Mutating a nanobody against sortase

The target is a bacterial sortase: MILYHGSNVEVRRPKLLKKQRQLDFGAGFYTTSDLNQAVRWAKRTSWRLGEPNSVVSVYELRDDQILDLRTLRFKIPDQGWLRFIVANRKGLPILDSWDLIIGPVANDLTASVIDLFLDGMYDEDEAIRRLLPQKLKDQITFKTNTAIQLLEWKEAILCE

The starting nanobody, numbered sequentially along its chain, is: EVQLLESGGGEVQPGGSLRLSCAASGFDFSFSQMSWYRQAPGKQREWVSVISLILQTSYAESVKGRFTISRDNAKNTLYLQMSSLRAEDTAVYYCAKIGGTRRETIDYWGQGTLVTVKP

This is the structural model for those sequences.
Amino acid sequence: MILYHGSNVEVRRPKLLKKQRQLDFGAGFYTTSDLNQAVRWAKRTSWRLGEPNSVVSVYELRDDQILDLRTLRFKIPDQGWLRFIVANRKGLPILDSWDLIIGPVANDLTASVIDLFLDGMYDEDEAIRRLLPQKLKDQITFKTNTAIQLLEWKEAILCE
Amino acid sequence: EVQLLESGGGEVQPGGSLRLSCAASGFDFSFSQMSWYRQAPGKQREWVSVISLILQTSYAESVKGRFTISRDNAKNTLYLQMSSLRAEDTAVYYCAKIGGTRRETIDYWGQGTLVTVKP
Repeated sequence: MILYHGSNVEVRRPKLLKKQRQLDFGAGFYTTSDLNQAVRWAKRTSWRLGEPNSVVSVYELRDDQILDLRTLRFKIPDQGWLRFIVANRKGLPILDSWDLIIGPVANDLTASVIDLFLDGMYDEDEAIRRLLPQKLKDQITFKTNTAIQLLEWKEAILCE
Repeated sequence: EVQLLESGGGEVQPGGSLRLSCAASGFDFSFSQMSWYRQAPGKQREWVSVISLILQTSYAESVKGRFTISRDNAKNTLYLQMSSLRAEDTAVYYCAKIGGTRRETIDYWGQGTLVTVKP
């Protein structure tokens, strides 16, 4: 399968960073199967950092290589997905035993629903009802060096 | 103040069932990862089961298929349903709040509830 990573630079040799922002699936190397989403990530990163370039790195991940990986998969933005995102955003400790996490990526609309849940304006059932209709793209987060080593770098795409 | 109050222990015949409860207060229970431990007389405390905040569960091999961990976040209560009880299940059972990324990192312990399985 083809995976994309958007940044301000090309990333030929992805690495797990010791320090990371409180991201939805926690510390890891973030990819998507949707090129347009990676382009948006690249532009957002360049704007936030004040850097001139937006770059999408392209990788191949062979499906037969992931069979031995410990994988957490969320098919829909359900209760488990919401709780996992909230815990990661709050920096709460989570029992961590996965090489790979796959699931829906939050967008501006789902971010608003999640914020209202955190503020106590929605209970869990209400938040989930508002999240489930959303057609979200997948993000694929690599949590271990074992998983990252399976990524085969293909090319970089300069955006703009 | 954090409190973990176990209940539901008692005496039971071999093959019988019990349901333990742990009432939690003083922390955000619904976003906590919870565990049961037990300690038989003269033995070290041992892990029994864990339930994550995303409701994933795991069990010690000695209790798989006989014990079920669950939680009710609306009631701030952790449960352990025990069935097919054996004499070796006799122990004080402790509710525990996990405080880290490893199940062995325990923030808080309950006072325990005694389960006795008659020989």

All structures and all gains or losses in binding here are computed predictions, with no measurement to confirm them.

Problem: How do the nanobody mutations Q33N, L53P and T101S fare against the starting design, our first reference?

Solution: The candidate is far inferior by the score. In the reference, Q33 hydrogen-bonds to the target backbone at P93 and L95, L53 rests on target R83 and A87, and T101 meets target I94. No reliable pose emerges, perhaps because the shorter side chains lose reach or proline distorts CDR2.

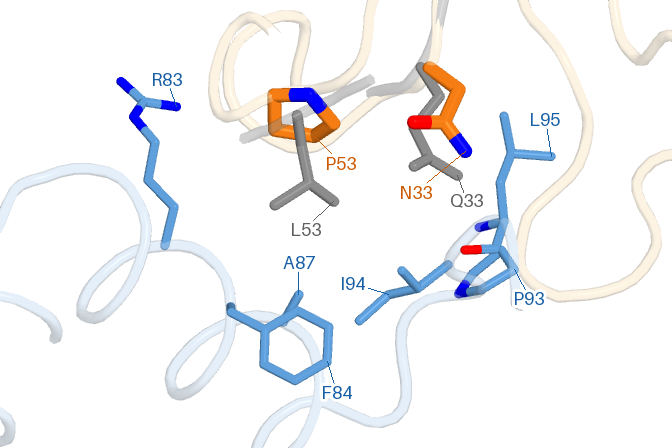
Q33N and L53P are overlaid on the reference pose near target R83, A87 and L95, with old side chains gray, new ones orange and target residues blue. These views use one predicted model apiece and draw its polar contacts as dashes; some don't hold up in repeat predictions, and the text doesn't count them.

Problem: What do S30Y, Q33S and L53Y do?

Solution: They make a candidate far superior by the score, and it becomes the reference. Where S30 offered a backbone hydrogen bond to target R83, Y30 lies against that residue and hydrogen-bonds to target E124. S33 gives up the glutamine's hydrogen bonds but still touches target L95. Y53 keeps the contact with target A87, bonds to R83 through its backbone, and reaches the target's P93 backbone with its hydroxyl. Nearby, binder S52, L55 and Q56 gain contacts with target L95, R83 and L72, respectively. Tyrosine's mix of ring and hydroxyl may suit this partly polar surface, though no single mutation can take the credit.

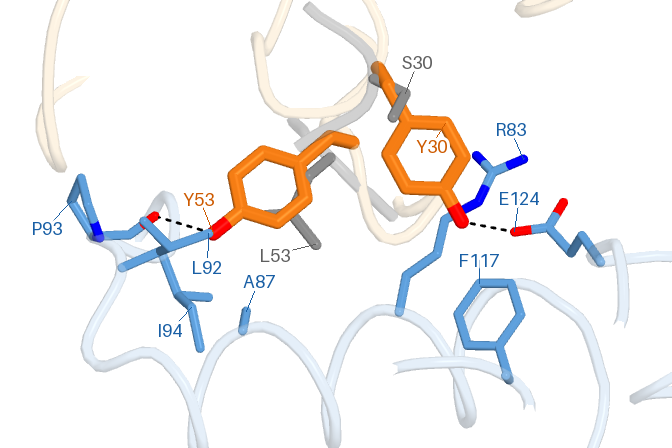
L53Y and S30Y appear with target R83, A87, P93 and E124.

Problem: What happens with I98M, T101M and R103N in CDR3?

Solution: By the score, the result is far inferior. The reference's I98 and R103 press on target L95, while T101 sits against target P93 and I94 and shares a backbone hydrogen bond with D96. The candidate cannot be placed with confidence. Neutral asparagine cannot keep R103's salt bridge to target D96, which may contribute.

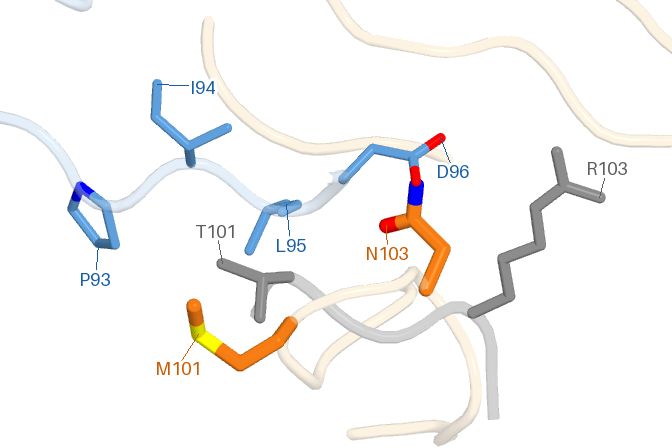
T101M and R103N are shown beside target P93 through D96.

Problem: How does the reference respond to I54Q, L55Q and T101Y?

Solution: This combination is far inferior by the score. Binder I54 normally nestles against target L72, R83 and F84, with L55 also on R83. Polar glutamines probably replace those greasy contacts poorly, and tyrosine may crowd the target loop, but there is no dependable pose to check.

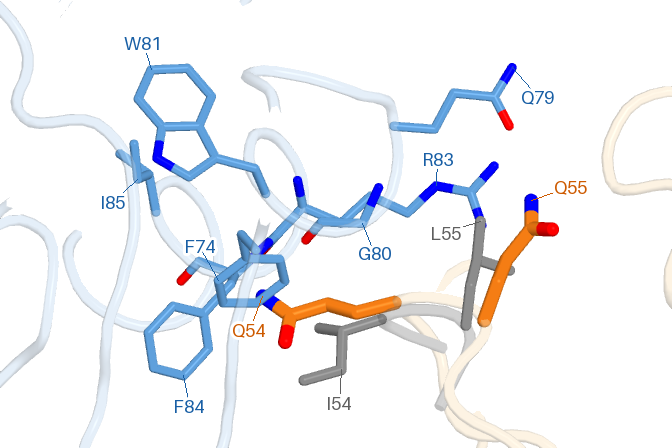
I54Q and L55Q are overlaid on the reference pose near target Q79, R83 and F84.

Problem: What comes of Y30S with F31L?

Solution: The score rates the pair far inferior. Serine removes the ring that reaches target E124, and leucine replaces the aromatic F31 that lies on target V86 and L92. The binding mode becomes uncertain, possibly because CDR1 loses too much contact surface.

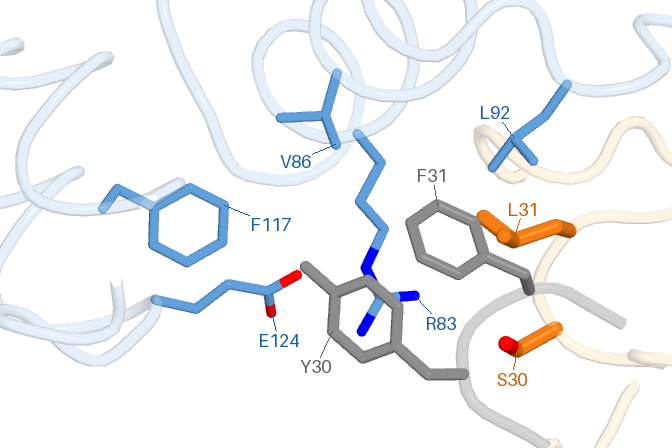
F31L and Y30S appear with target R83, V86, L92 and E124.

Problem: Where do F29I, S33N and S58K leave the design?

Solution: It ends up far inferior by the score, without a convincing pose. Of the original residues, only S33 steadily touches the target, at L95, so the contacts do little to explain the drop.

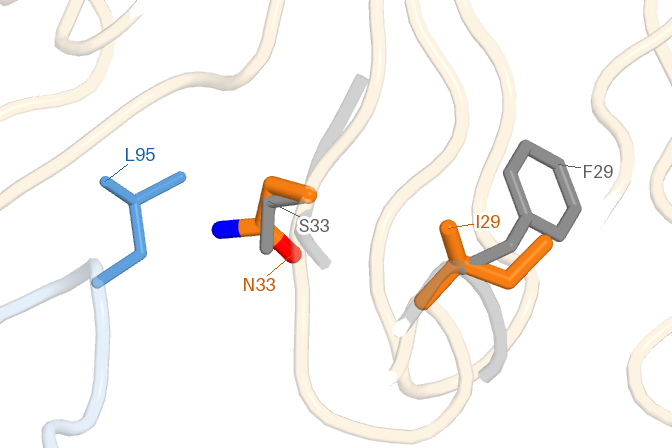
S33N and F29I are shown with target L95.

Problem: What is the effect of Y53S and L55W?

Solution: The candidate is inferior by the score, and by a wide margin. Serine is probably too short to reproduce Y53's hydrogen bond to the target's P93 backbone, while tryptophan adds bulk where L55 meets target R83. The modelled complex is too uncertain to show new contacts.

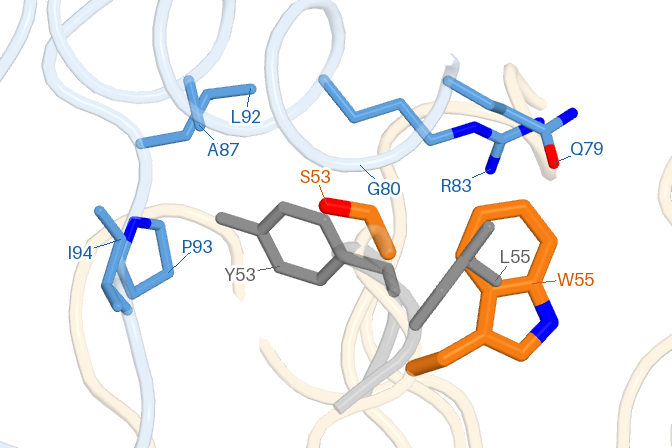
Y53S and L55W appear among target Q79, R83, A87 and P93.

Problem: How do Y30D, Y53R and I54T compare with the reference?

Solution: They are far inferior by the score and yield no trustworthy pose. Both tyrosines go, and threonine offers target L72 and F84 less nonpolar surface. Charge may also matter, since aspartate would sit near the target's acidic E124 and arginine near its basic R83.

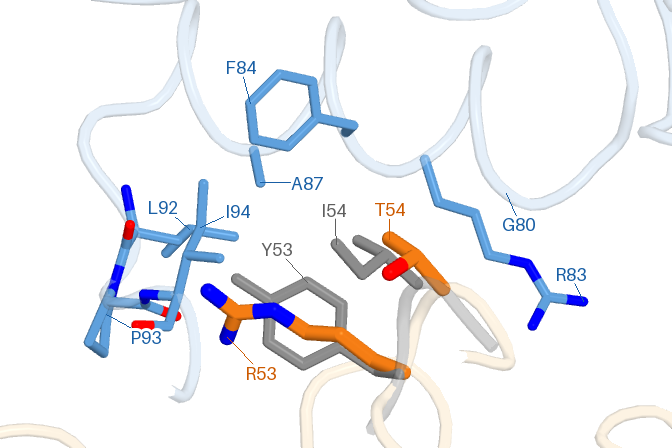
Y53R and I54T are overlaid on the reference pose near target R83, F84 and A87.

Problem: What follows from Q56R and R102I?

Solution: The outcome is far inferior by the score. In the reference, Q56 leans on target L72 and R102 only grazes target L95. With no settled pose for the candidate, these modest contacts leave the loss unexplained.

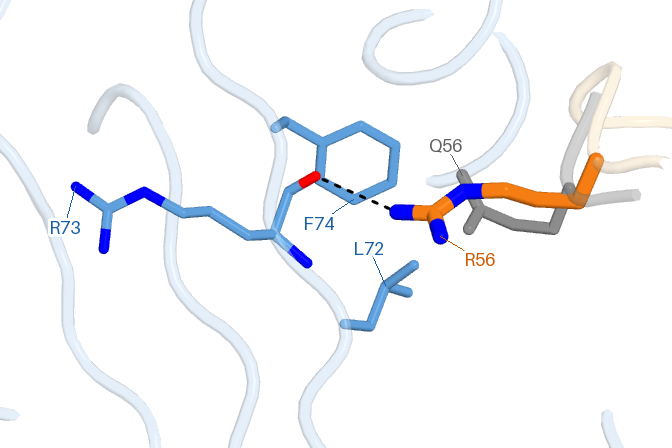
Q56R is shown beside target L72, R73 and F74.

Problem: What if I54R, Q56K and T101Y come together?

Solution: By the score, this candidate is far inferior. Two positive charges replace side chains that contact the target's nonpolar L72, and a large ring replaces the threonine beside target P93 and I94. Either change could be a poor fit, and the nanobody's placement is unresolved.

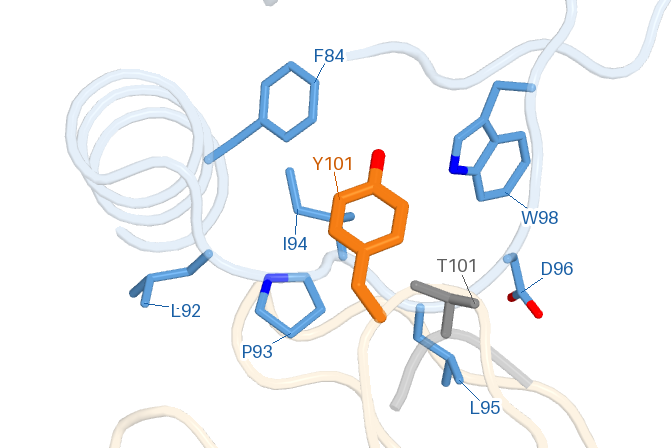
T101Y is overlaid on the reference pose near target P93, I94 and D96.

Problem: How does S52T fare alongside T101G?

Solution: The pair is far inferior by the score. T52 touches target L95 as serine did. G101 keeps the backbone hydrogen bond to target D96 but has no side chain to rest on P93 and I94. Binder Y53 also loses its bond to target P93, and these losses seem to outweigh new contacts from F31 to target A87 and from I54 to target G80.

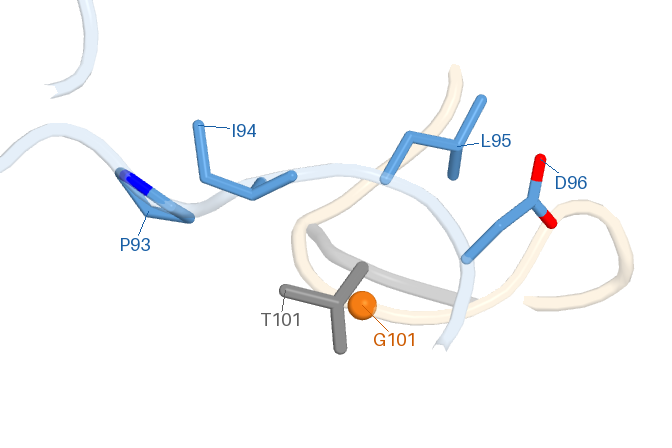
T101G appears beside target P93 through D96.

Problem: What about Q56I with T101G?

Solution: This too is far inferior by the score. I56 retains the contact with target L72, but G101 merely brushes target L95 and no longer bonds to D96, while binder S33 loses touch with L95. Both glycine candidates suggest that threonine helps seat CDR3 on this loop, although neither tests it alone.

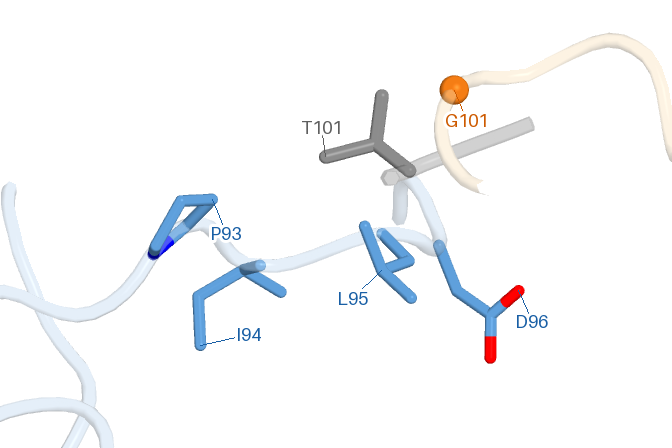
T101G is shown with target P93, I94, L95 and D96.

Problem: What do Y53W and T101I bring?

Solution: The score places them far inferior to the reference. Both remove a hydroxyl and add bulk near target P93, whose backbone Y53 had hydrogen-bonded. Crowding or the missing bond could be responsible, but no clear pose is predicted.

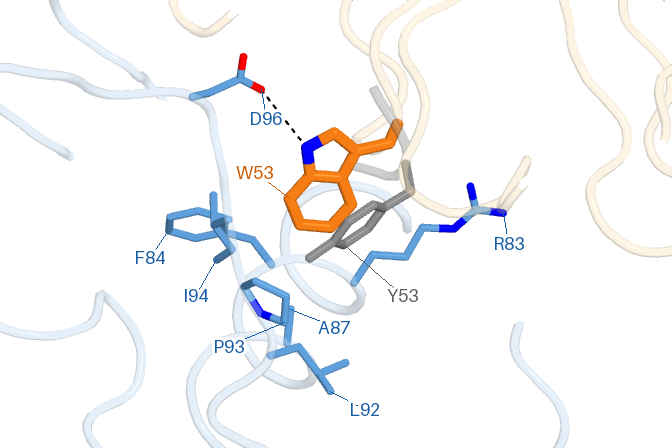
Y53W appears among target R83, A87 and P93.

Problem: How does the design take Y30W and I98P?

Solution: It comes out far inferior by the score, with its position on the target in doubt. Tryptophan lacks the hydroxyl that Y30 offers target E124, and proline may bend CDR3 where I98 meets target L95.

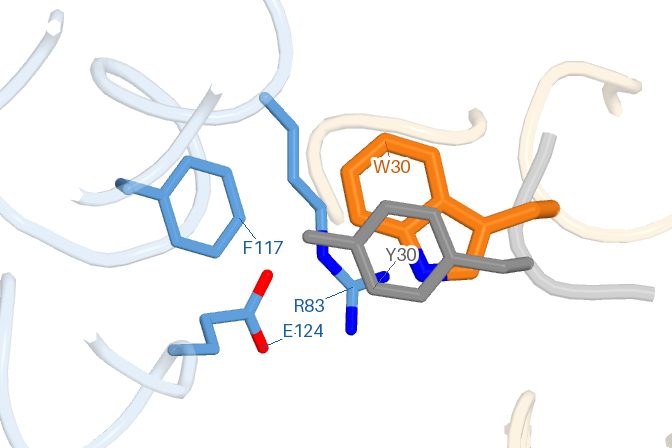
Y30W is shown with target R83, F117 and E124.

Problem: What comes of Y30S with F31W?

Solution: This candidate is superior by the score and becomes the reference. W31 keeps the phenylalanine's contacts with target V86 and L92 and adds R83. S30 gives up target E124 but hydrogen-bonds to R83 through both backbone and side chain. Binder S33 and L55 lose their respective contacts with target L95 and R83, and binder R71 no longer sits near the like-charged R83. The earlier Y30S and F31L candidate differs only at position 31, so tryptophan is clearly favored over leucine here, probably because its broad ring covers more of the target.

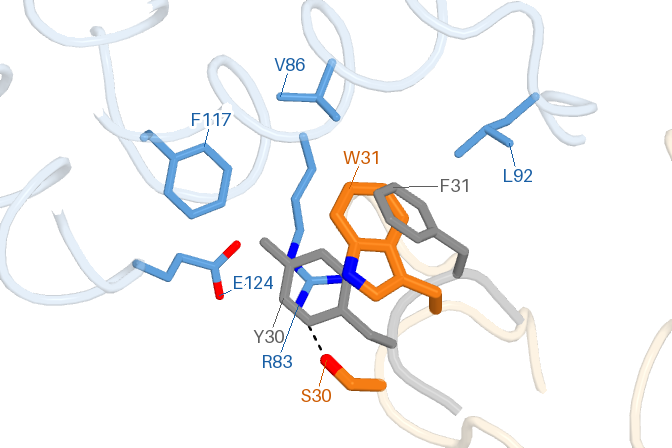
F31W and Y30S appear with target R83, V86, L92 and E124.

Problem: What happens with S30I and S52N?

Solution: The result is far inferior by the score, and no firm pose is found. Isoleucine cannot make S30's side-chain hydrogen bond to target R83, and asparagine may be too large where S52 meets target L95.

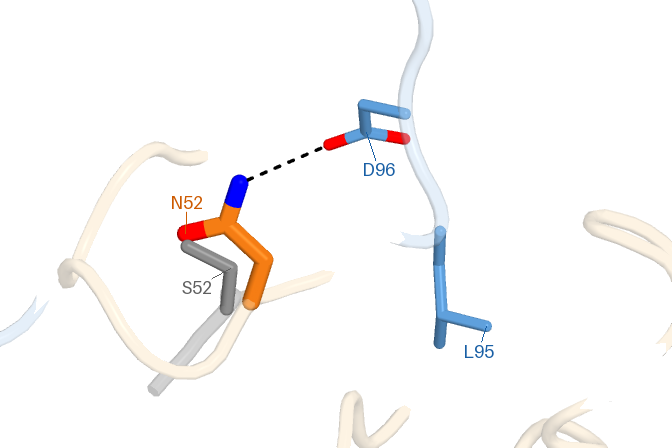
S52N is shown beside target L95 and D96.

Problem: How do S30P, I54W and I98L fare?

Solution: They are inferior by the score. P30 keeps only the backbone hydrogen bond to target R83, while L98 still meets target L95. W54 stays on target R83 and F84, leaves L72, and spreads onto F74, G80, I94 and L95. Binder S52 and R103 both lose contact with L95, so the larger ring may gain its surface at their expense.

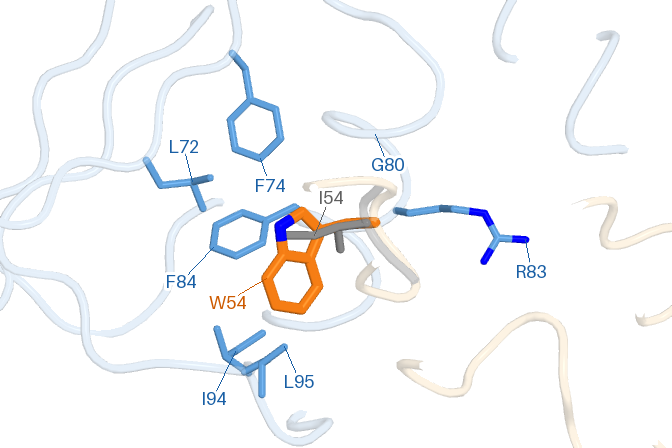
I54W appears among target L72, F74, R83, F84 and L95.

The best design of the series is the Y30S and F31W candidate, which has a confidently predicted interface and is far superior to the start by the score. With position 30 back at serine, it carries F31W, Q33S and L53Y: EVQLLESGGGEVQPGGSLRLSCAASGFDFSWSSMSWYRQAPGKQREWVSVISYILQTSYAESVKGRFTISRDNAKNTLYLQMSSLRAEDTAVYYCAKIGGTRRETIDYWGQGTLVTVKP

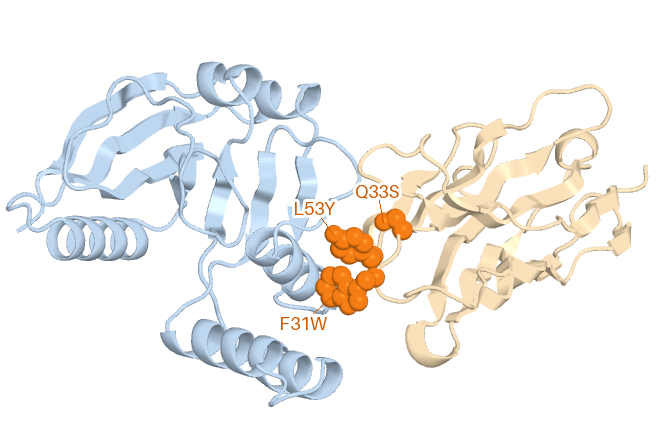
The final complex shows the target in pale blue and the nanobody in pale orange, with side chains that differ from the start as orange spheres.

The predictions favor a binder that holds both the target helix around R83 and the target loop from L92 to D96. In CDR1, that means tryptophan at 31 over target R83, V86 and L92, next to a serine at 30 that hydrogen-bonds to R83. In CDR2, it means a small residue at 52, tyrosine at 53 to bridge helix and loop, and a compact hydrophobic side chain at 54 against target L72 and F84. In CDR3, isoleucine at 98 covers target L95, threonine at 101 fits against the loop, and arginine at 103 pairs with target D96.

The predictions disfavor candidates with polar or charged residues at 54, glycine or bulkier replacements at 101, substitutes for the tyrosine at 53, or prolines at the contact positions tried. Because every candidate combines mutations, most of these preferences are inferences.